# Substitutions in a minibinder against a 2TM domain-containing protein

The binder covers a largely hydrophobic, helical surface of a 2TM domain-containing protein from the Terrabacteria group. The target sequence may represent one domain of that protein.

Target: MTAYHPSGVTPQDDEAELRQLAVEQLRKKRDLQAHLIAYLLVNAFLNAIWLLTNPEGFYWPMFPLFGWGIGVAFHVWDVYAPAEPAESRIQREMKRLEGH

Starting design, a 94-residue minibinder: SEEEIRSKEEELEALQAELMAEAAEAVADVLSIFMEGLEILIESPPEEDPESVPELPEIIAEIIEAAGEHIAELAEIRAEIKEVKKEIAELEAQ

This is the structural model for those sequences.
């Protein structure tokens, strides 16, 4: 008997899952945008203070710029980096088992 | 006179000290607002009462307001410093 059955996932289930993933990604990008705006505002303020007090002296605003900038860079990476190393390893293991 | 010049030089030194003190306070004040907002955002409060926790847009607005007030104060002191320096130069030219 060669009965044919479609796979069990309905189009509505696929669409709902894709919508959920899209909403989560949009939220992550909005949170990152707010973080970037606050970071830029604080750094602009610190540079204004430096200019008003001692523009010929030591450029101390470099410390919050680079210190917090590293944290912001990791936040950007976390929002935009796709990470599927476990999936690729699982696929390789499955192929190994199937070959035998 | 030399006494008038000395008096203005003492005023200049006091204004420069005030500028540095107000700048340190301004940096501490604005950074405190930012760090408090960041701490709240990172720790994510429990779900019990969201109105007891500042939202991110309110924190940004508070930063802008505080920074603007401090910048205006510092610019005013700096302008006063420039005026005193001009007065000293005029007295020395007499």
């Amino acid at each position: 008997m060669t009965a044919y059955h479609p796979s069990g996932v309905t189009p509505q289930d696929d669409e709902a899952e894709l919508r959920q993933l899209a909403v989560e990604q949009l939220r992550k990008k909005r949170d990152l945008q707010a973080h970037l705006i606050a970071y830029l505002l604080v750094n602009a303020f610190l540079n204004a203070i430096w200019l008003l007090t001692n523009p010929e002296g030591f450029y101390w605003p470099m410390f919050p710029l680079f210190g917090w900038g590293i944290g912001v860079a990791f936040h950007v990476w976390d929002v935009y980096a796709p990470a599927e190393p476990a999936e690729s390893r699982i696929q390789r293991e499955m192929k190994r088992l199937e070959g035998h | 006179s030399e006494e008038e010049i000395r008096s203005k030089e003492e005023e200049l030194e006091a204004l420069q000290a005030e500028l540095m003190a107000e700048a340190a306070e301004a940096v501490a004040d604005v950074l405190s607002i930012f760090m408090e907002g960041l701490e709240i955002l990172i720790e994510s409060p429990p779900e019990e009462d969201p109105e007891s926790v500042p939202e991110l847009p309110e924190i940004i607005a508070e930063i802008i307001e505080a920074a603007g007030e401090h910048i205006a104060e510092l610019a005013e002191i700096r302008a006063e410093i420039k005026e005193v320096k001009k007065e000293i130069a005029e007295l020395e030219a007499q």

At the start, the binder's first helix meets target A38, V42, F45, L46, I49, T53 and W68. Its second helix meets target A34, L41, F45, A48 and L52.

All structures and outcomes here are computed, with no laboratory measurement behind them. Each step makes one substitution in the best design so far, and the substitution is carried forward only if it improves the prediction.

## 1. F34→I

The substitution F34→I leaves the binder's predicted hold neither tighter nor looser. Binder F34, in the first helix, rests against target A38, V42 and W68, whereas the smaller isoleucine only grazes V42. The lost contacts carry no evident cost, a result the structure does not explain.

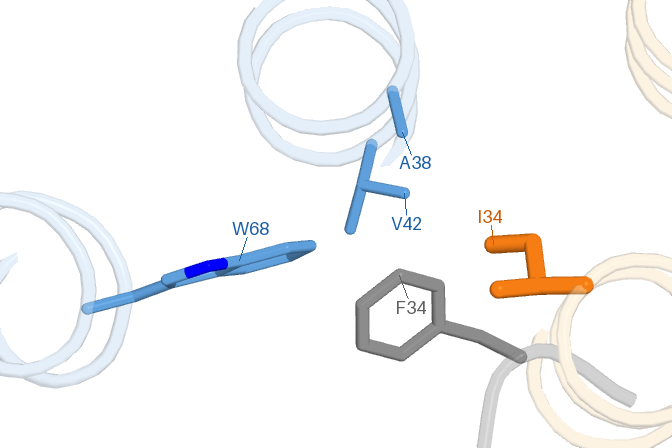
Binder F34→I beside target A38, V42 and W68, with the old side chain in gray, the new one in orange and target residues in blue. These views use one predicted model apiece and draw its polar contacts as dashes; some don't hold up in repeat predictions, and the text doesn't count them.

## 2. L38→D

With L38→D, the target is expected to be held about equally tightly. Leucine at this first-helix position only brushes target H35. Aspartate lies against that histidine and hydrogen-bonds to it, and binder L41 also gains contact with it. The cost of stripping water from a carboxylate may offset the new bond.

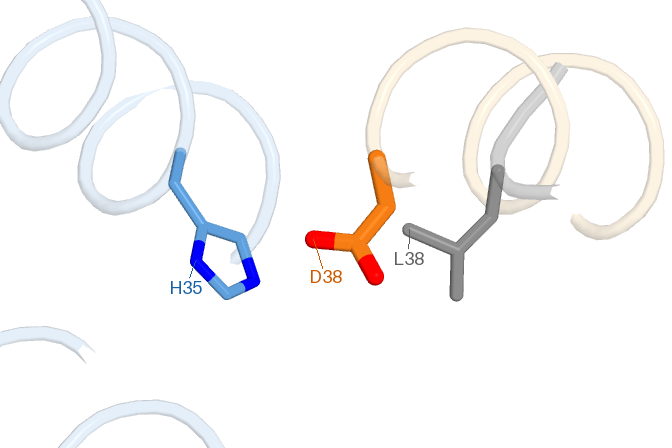
Binder L38→D beside target H35.

## 3. I71→L

The I71→L variant is predicted to bind much like the best design so far. Both side chains reach from the second helix to target F45, A48 and L52, and binder R78 adds a contact with target P55. The two isomers share their size and hydrophobicity, which probably makes them interchangeable here.

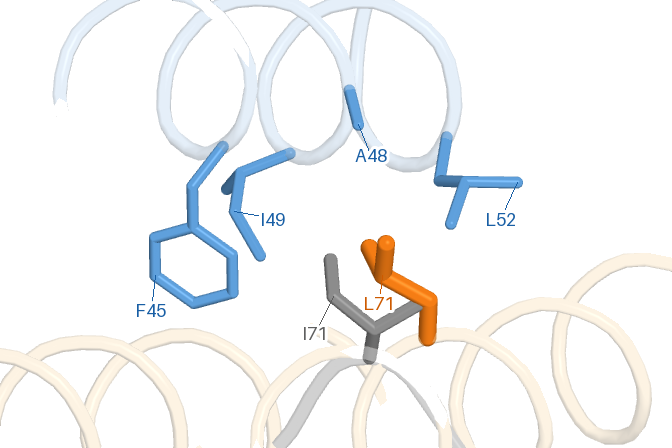
Binder I71→L among target F45, A48, I49 and L52.

## 4. L56→M

L56→M has no clear effect on the modelled grip. Binder L56, in the second helix, touches target A34, and the more flexible methionine does the same without finding another partner.

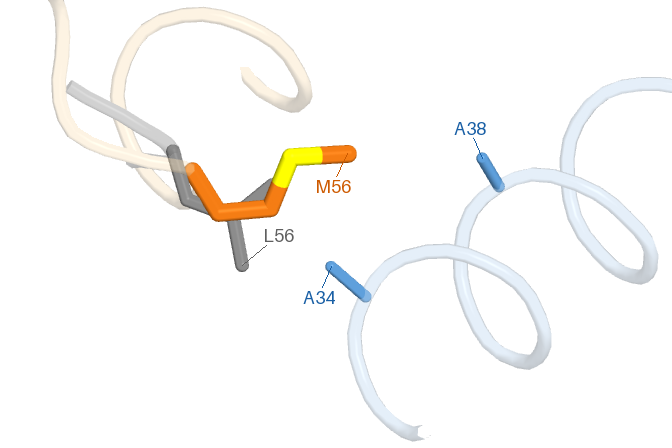
Binder L56→M near target A34 and A38, with the old binder superimposed on the new pose.

## 5. L74→I

If L74→I is adopted, the predicted hold stays about the same. Either residue at this second-helix position lies against target L52, so the contact appears indifferent to where the side chain branches.

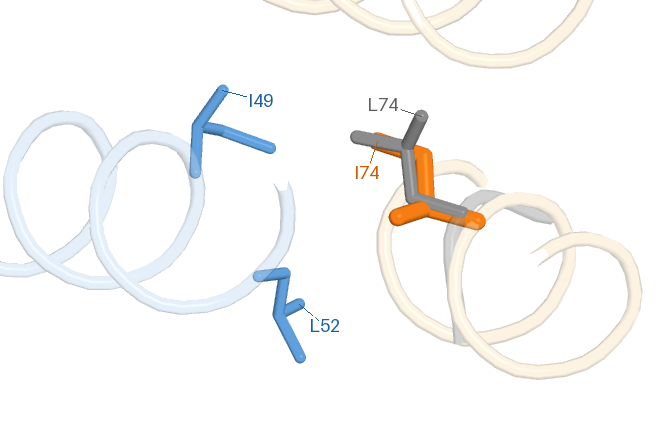
Binder L74→I beside target I49 and L52.

## 6. R78→M

The R78→M variant is predicted to bind the target more loosely. Binder R78, in the second helix, leans on target L52 and hydrogen-bonds to its backbone. Methionine is also long but has no side-chain donor, so loss of that bond is a plausible cause. The variant cannot be placed reliably on the target, leaving its contacts unknown.

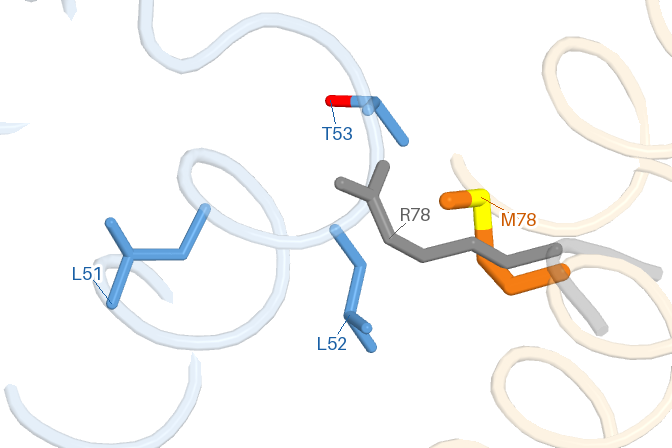
Binder R78→M near target L51, L52 and T53.

## 7. V30→I

V30→I makes the computed hold neither firmer nor weaker. Valine in the first helix contacts target F45, while isoleucine contacts V42 instead. Binder V27 also picks up target W60, and binder F34 picks up target H35, but the rearrangement brings no net benefit.

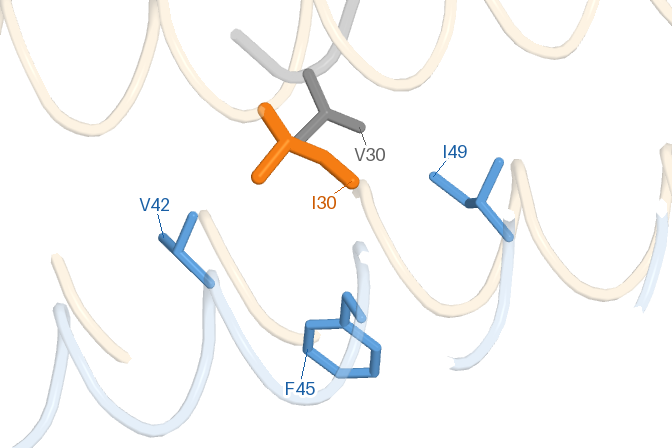
Binder V30→I near target V42, F45 and I49.

## 8. V27→I

With V27→I, the target is expected to be held more tightly. Binder V27, in the first helix, sits against target L46 and I49. Isoleucine keeps both and extends to target W60, so its extra carbon probably buries more nonpolar surface. A W60 contact alone may not suffice, since one also appears in step 7, where binder position 30 loses target F45. I27 is carried forward into the best design so far.

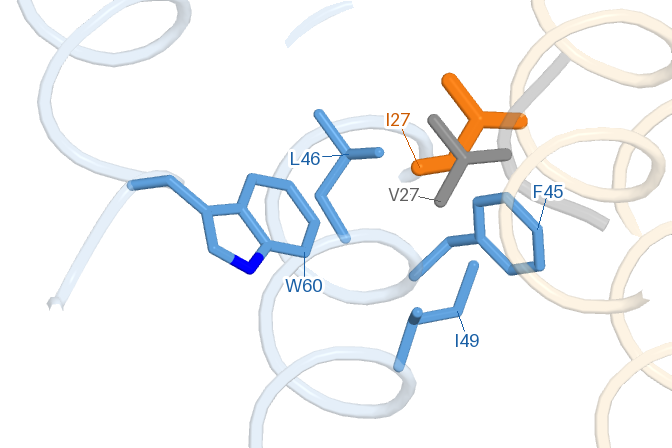
Binder V27→I among target F45, L46, I49 and W60.

## 9. L41→Y

The L41→Y variant has about the same predicted affinity as the best design so far. Binder L41, in the first helix, makes only a glancing contact with target D31, and tyrosine forms a hydrogen bond to it. Water can satisfy both groups too, which may be why the bond adds little.

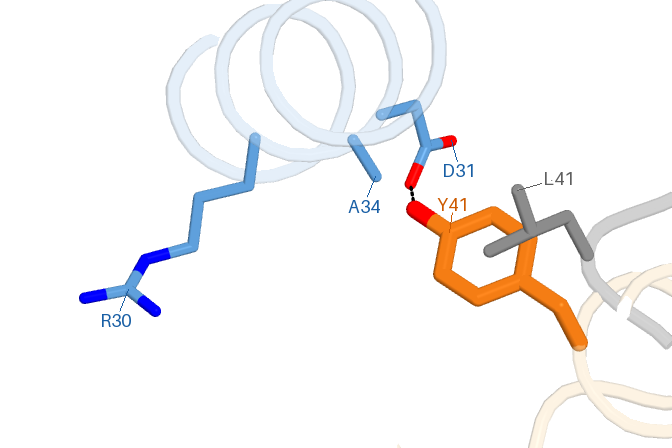
Binder L41→Y near target R30, D31 and A34.

## 10. L19→S

L19→S leaves the predicted hold essentially unchanged. Leucine in the first helix rests on target T53, whereas the small, polar serine only skims L52 and T53. The binder settles into a different position, with its F34 losing target A38 and W68 and its L56 losing target A34. These losses do not account for the neutral outcome.

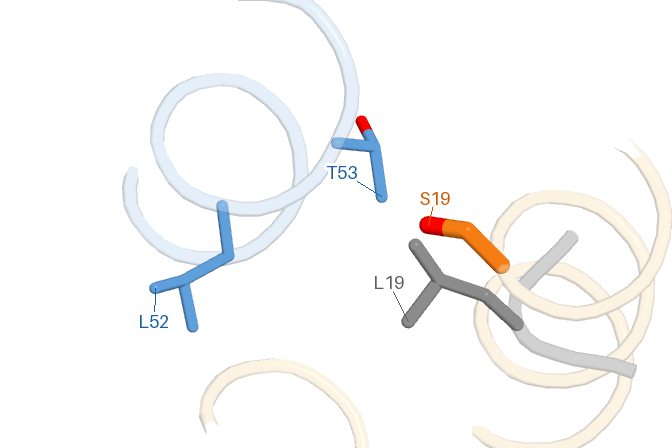
Binder L19→S beside target L52 and T53.

## 11. E51→V

With E51→V in place, the target is expected to be held about as tightly as before. Neither residue at this binder loop position makes a consistent contact with the target, which probably explains why removing the charge matters little. Binder L56 loses its contact with target A34 at no apparent cost.

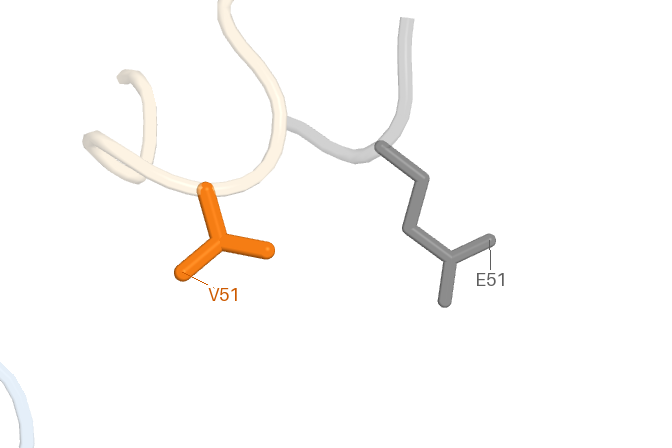
Binder E51→V, with the old binder superimposed on the new pose and no target residue near enough to draw.

## 12. L74→I

L74→I, now made alongside I27, again gives predicted binding similar to that of the best design so far. In this background binder L74 touches target I49. Isoleucine turns to target L52, while binder I71 takes up I49, so the same hydrophobic patch stays covered.

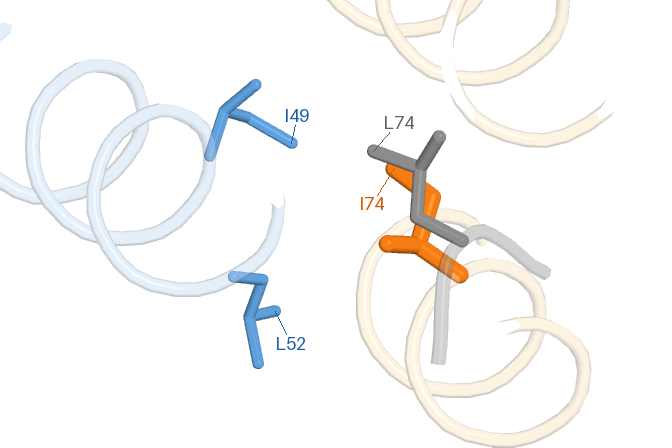
Binder L74→I in the I27 design, beside target I49 and L52.

## 13. I71→F

I71→F loosens the binder's predicted hold. Isoleucine fits against target F45, A48 and L52, but the phenylalanine variant yields no trustworthy arrangement of the complex. Since leucine is tolerated in step 3, the likely difficulty is that a broad, rigid ring does not fit a space suited to a medium aliphatic side chain.

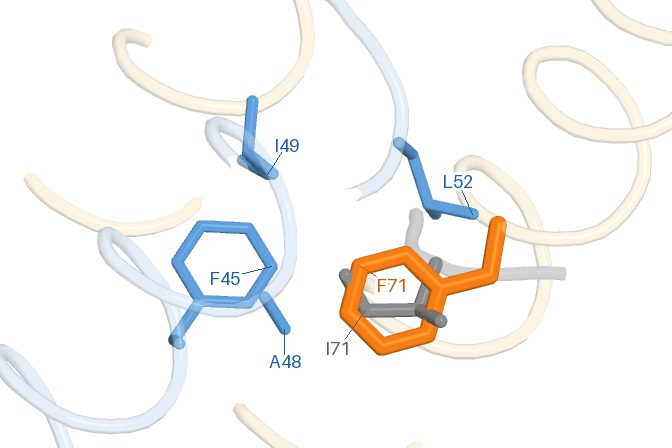
Binder I71→F among target F45, A48, I49 and L52.

## 14. P50→Y

If P50→Y is adopted, the modelled hold remains about the same. Proline in the binder's loop lightly touches target V23 and R27, and tyrosine is just as marginally in contact with R30. The larger ring seems to find little surface to bury.

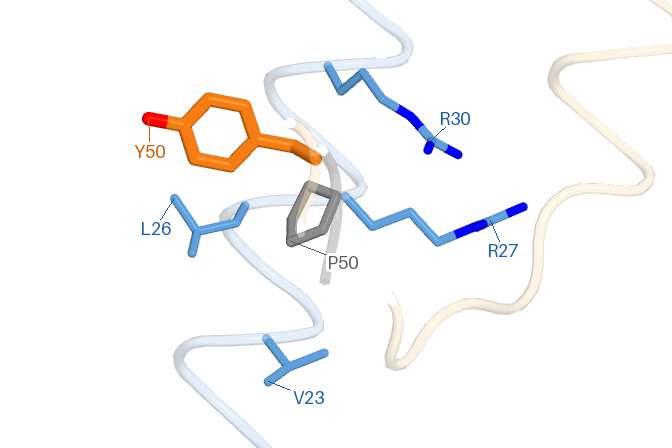
Binder P50→Y near target V23, L26, R27 and R30.

## 15. R78→K

The R78→K variant is predicted to bind about as well as the best design so far. Here arginine hydrogen-bonds to the backbone of target L51 and L52 and lies along L52. Lysine gives up the L51 bond but keeps both interactions with L52. Together with the methionine result in step 6, this suggests that the position needs a long, positively charged donor.

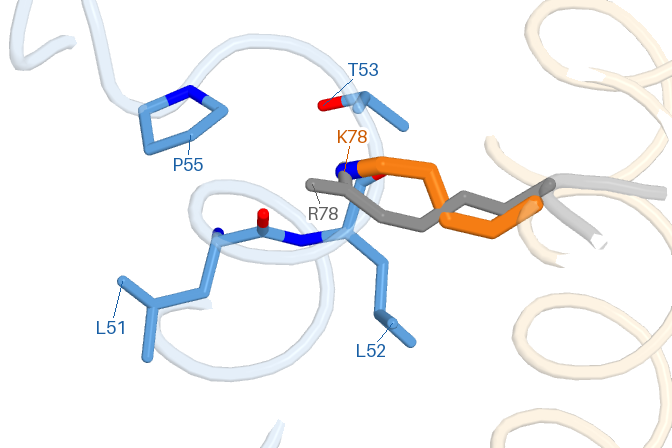
Binder R78→K near target L51, L52, T53 and P55.

## 16. S44→P

S44→P neither tightens nor loosens the computed hold. Serine in the binder's loop is only just within reach of target R27, and proline has no persistent target partner. There appears to be little interaction here to lose.

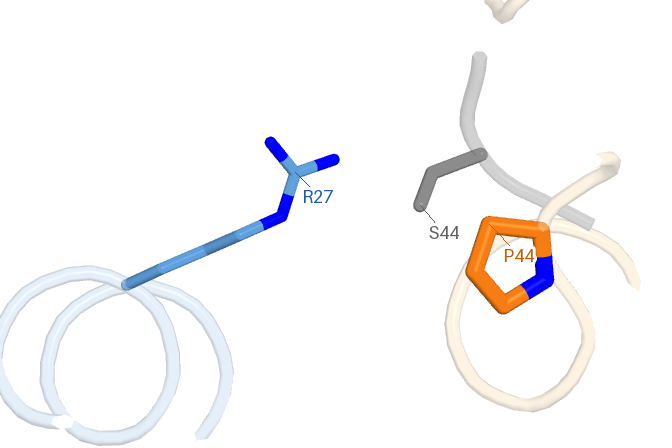
Binder S44→P near target R27.

## 17. F34→R

With F34→R, the target is expected to be held more weakly. In the best design so far, binder F34 contacts target H35, A38 and W68. The arginine variant has no dependable placement, so its contacts cannot be read. Because isoleucine is tolerated in step 1, placing a charge on this mostly nonpolar patch is a likelier cause than losing the ring.

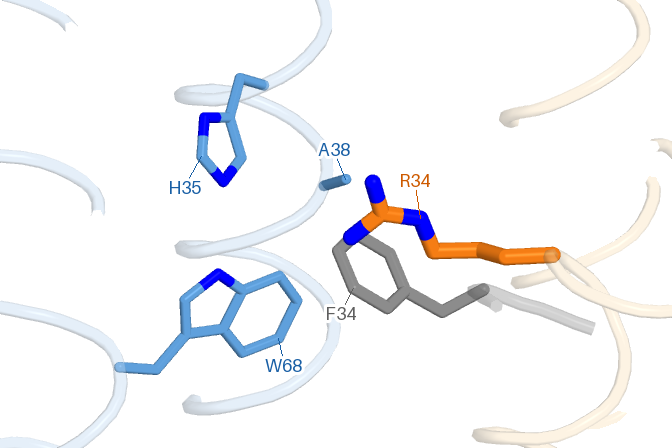
Binder F34→R near target H35, A38 and W68.

## 18. F34→Y

The F34→Y variant is predicted to bind far more tightly. Phenylalanine meets target H35, A38 and W68, while tyrosine keeps A38 and W68 and exchanges H35 for Y39 and V42. Three other binder residues gain contacts: L31 with target W68, L38 with target H35, and L41 with target D31.

Tyrosine is uncharged, unlike arginine, and reaches farther than phenylalanine or isoleucine, which may seat this part of the first helix more snugly. No hydrogen bond from its hydroxyl to the target is evident. Y34 joins I27 in the best design so far.

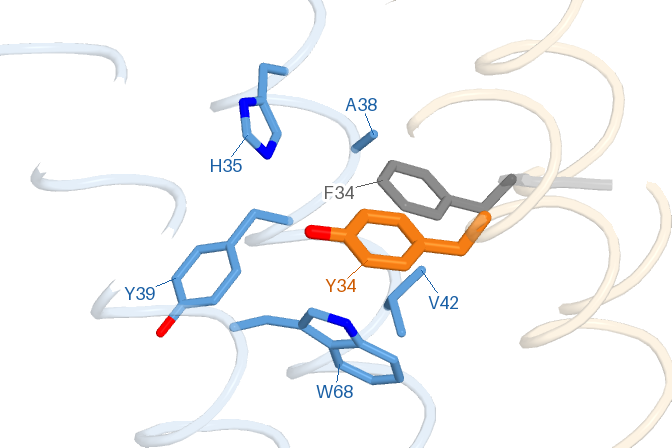
Binder F34→Y among target H35, A38, Y39, V42 and W68.

## 19. A67→L

A67→L makes the predicted hold far looser. Both residues touch target F45 from the second helix. With leucine, binder V30 gains target V42 and binder L74 gains target L52, but binder L41 loses target D31, H35 and H75. The bulkier side chain may act as a wedge against F45, lifting a distant part of the interface. A67 is retained.

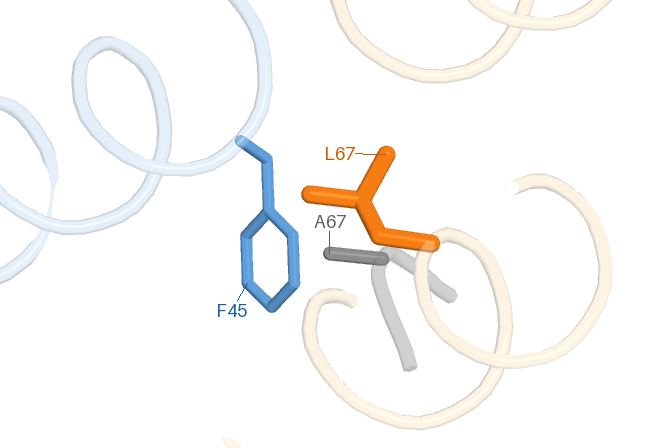
Binder A67→L beside target F45.

## The resulting design

The best design overall carries V27→I and F34→Y. It is predicted to bind far more tightly than the starting design, and its interface is modelled with confidence.

Final sequence: SEEEIRSKEEELEALQAELMAEAAEAIADVLSIYMEGLEILIESPPEEDPESVPELPEIIAEIIEAAGEHIAELAEIRAEIKEVKKEIAELEAQ

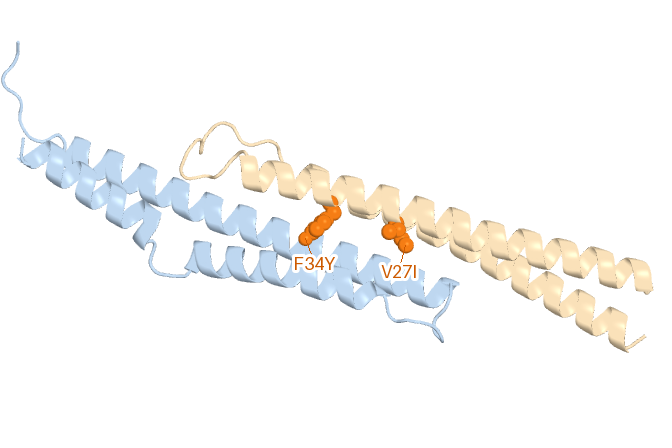
The whole final complex, with the target in pale blue, the binder in pale orange and the side chains that differ from the start as orange spheres.

## What this target wants from a binder

The predictions favor closely fitted, uncharged side chains along the target's hydrophobic surface. On the binder's first helix, they favor isoleucine at position 27, against target L46, I49 and W60, and above all tyrosine at position 34, against target A38, Y39, V42 and W68.

On the binder's second helix, they favor a small alanine at position 67, facing target F45, and isoleucine or leucine at position 71, against target F45, A48 and L52. Position 78 is best served by arginine or lysine, which can hydrogen-bond to the backbone of target L52.

Binder L31, M35, I60, I63 and I64 add nonpolar contacts in the final model, and binder E47 forms a salt bridge with target K28 while lying near the like charge of E24. None of these positions is varied, so their importance is untested. The substitutions at binder loop positions 44, 50 and 51 make little predicted difference, as do the new hydrogen bonds to target D31 and H35.

The predictions argue against arginine at binder position 34, an aromatic ring at 71, loss of the charged donor at 78 and, most strongly, the added bulk of leucine at 67.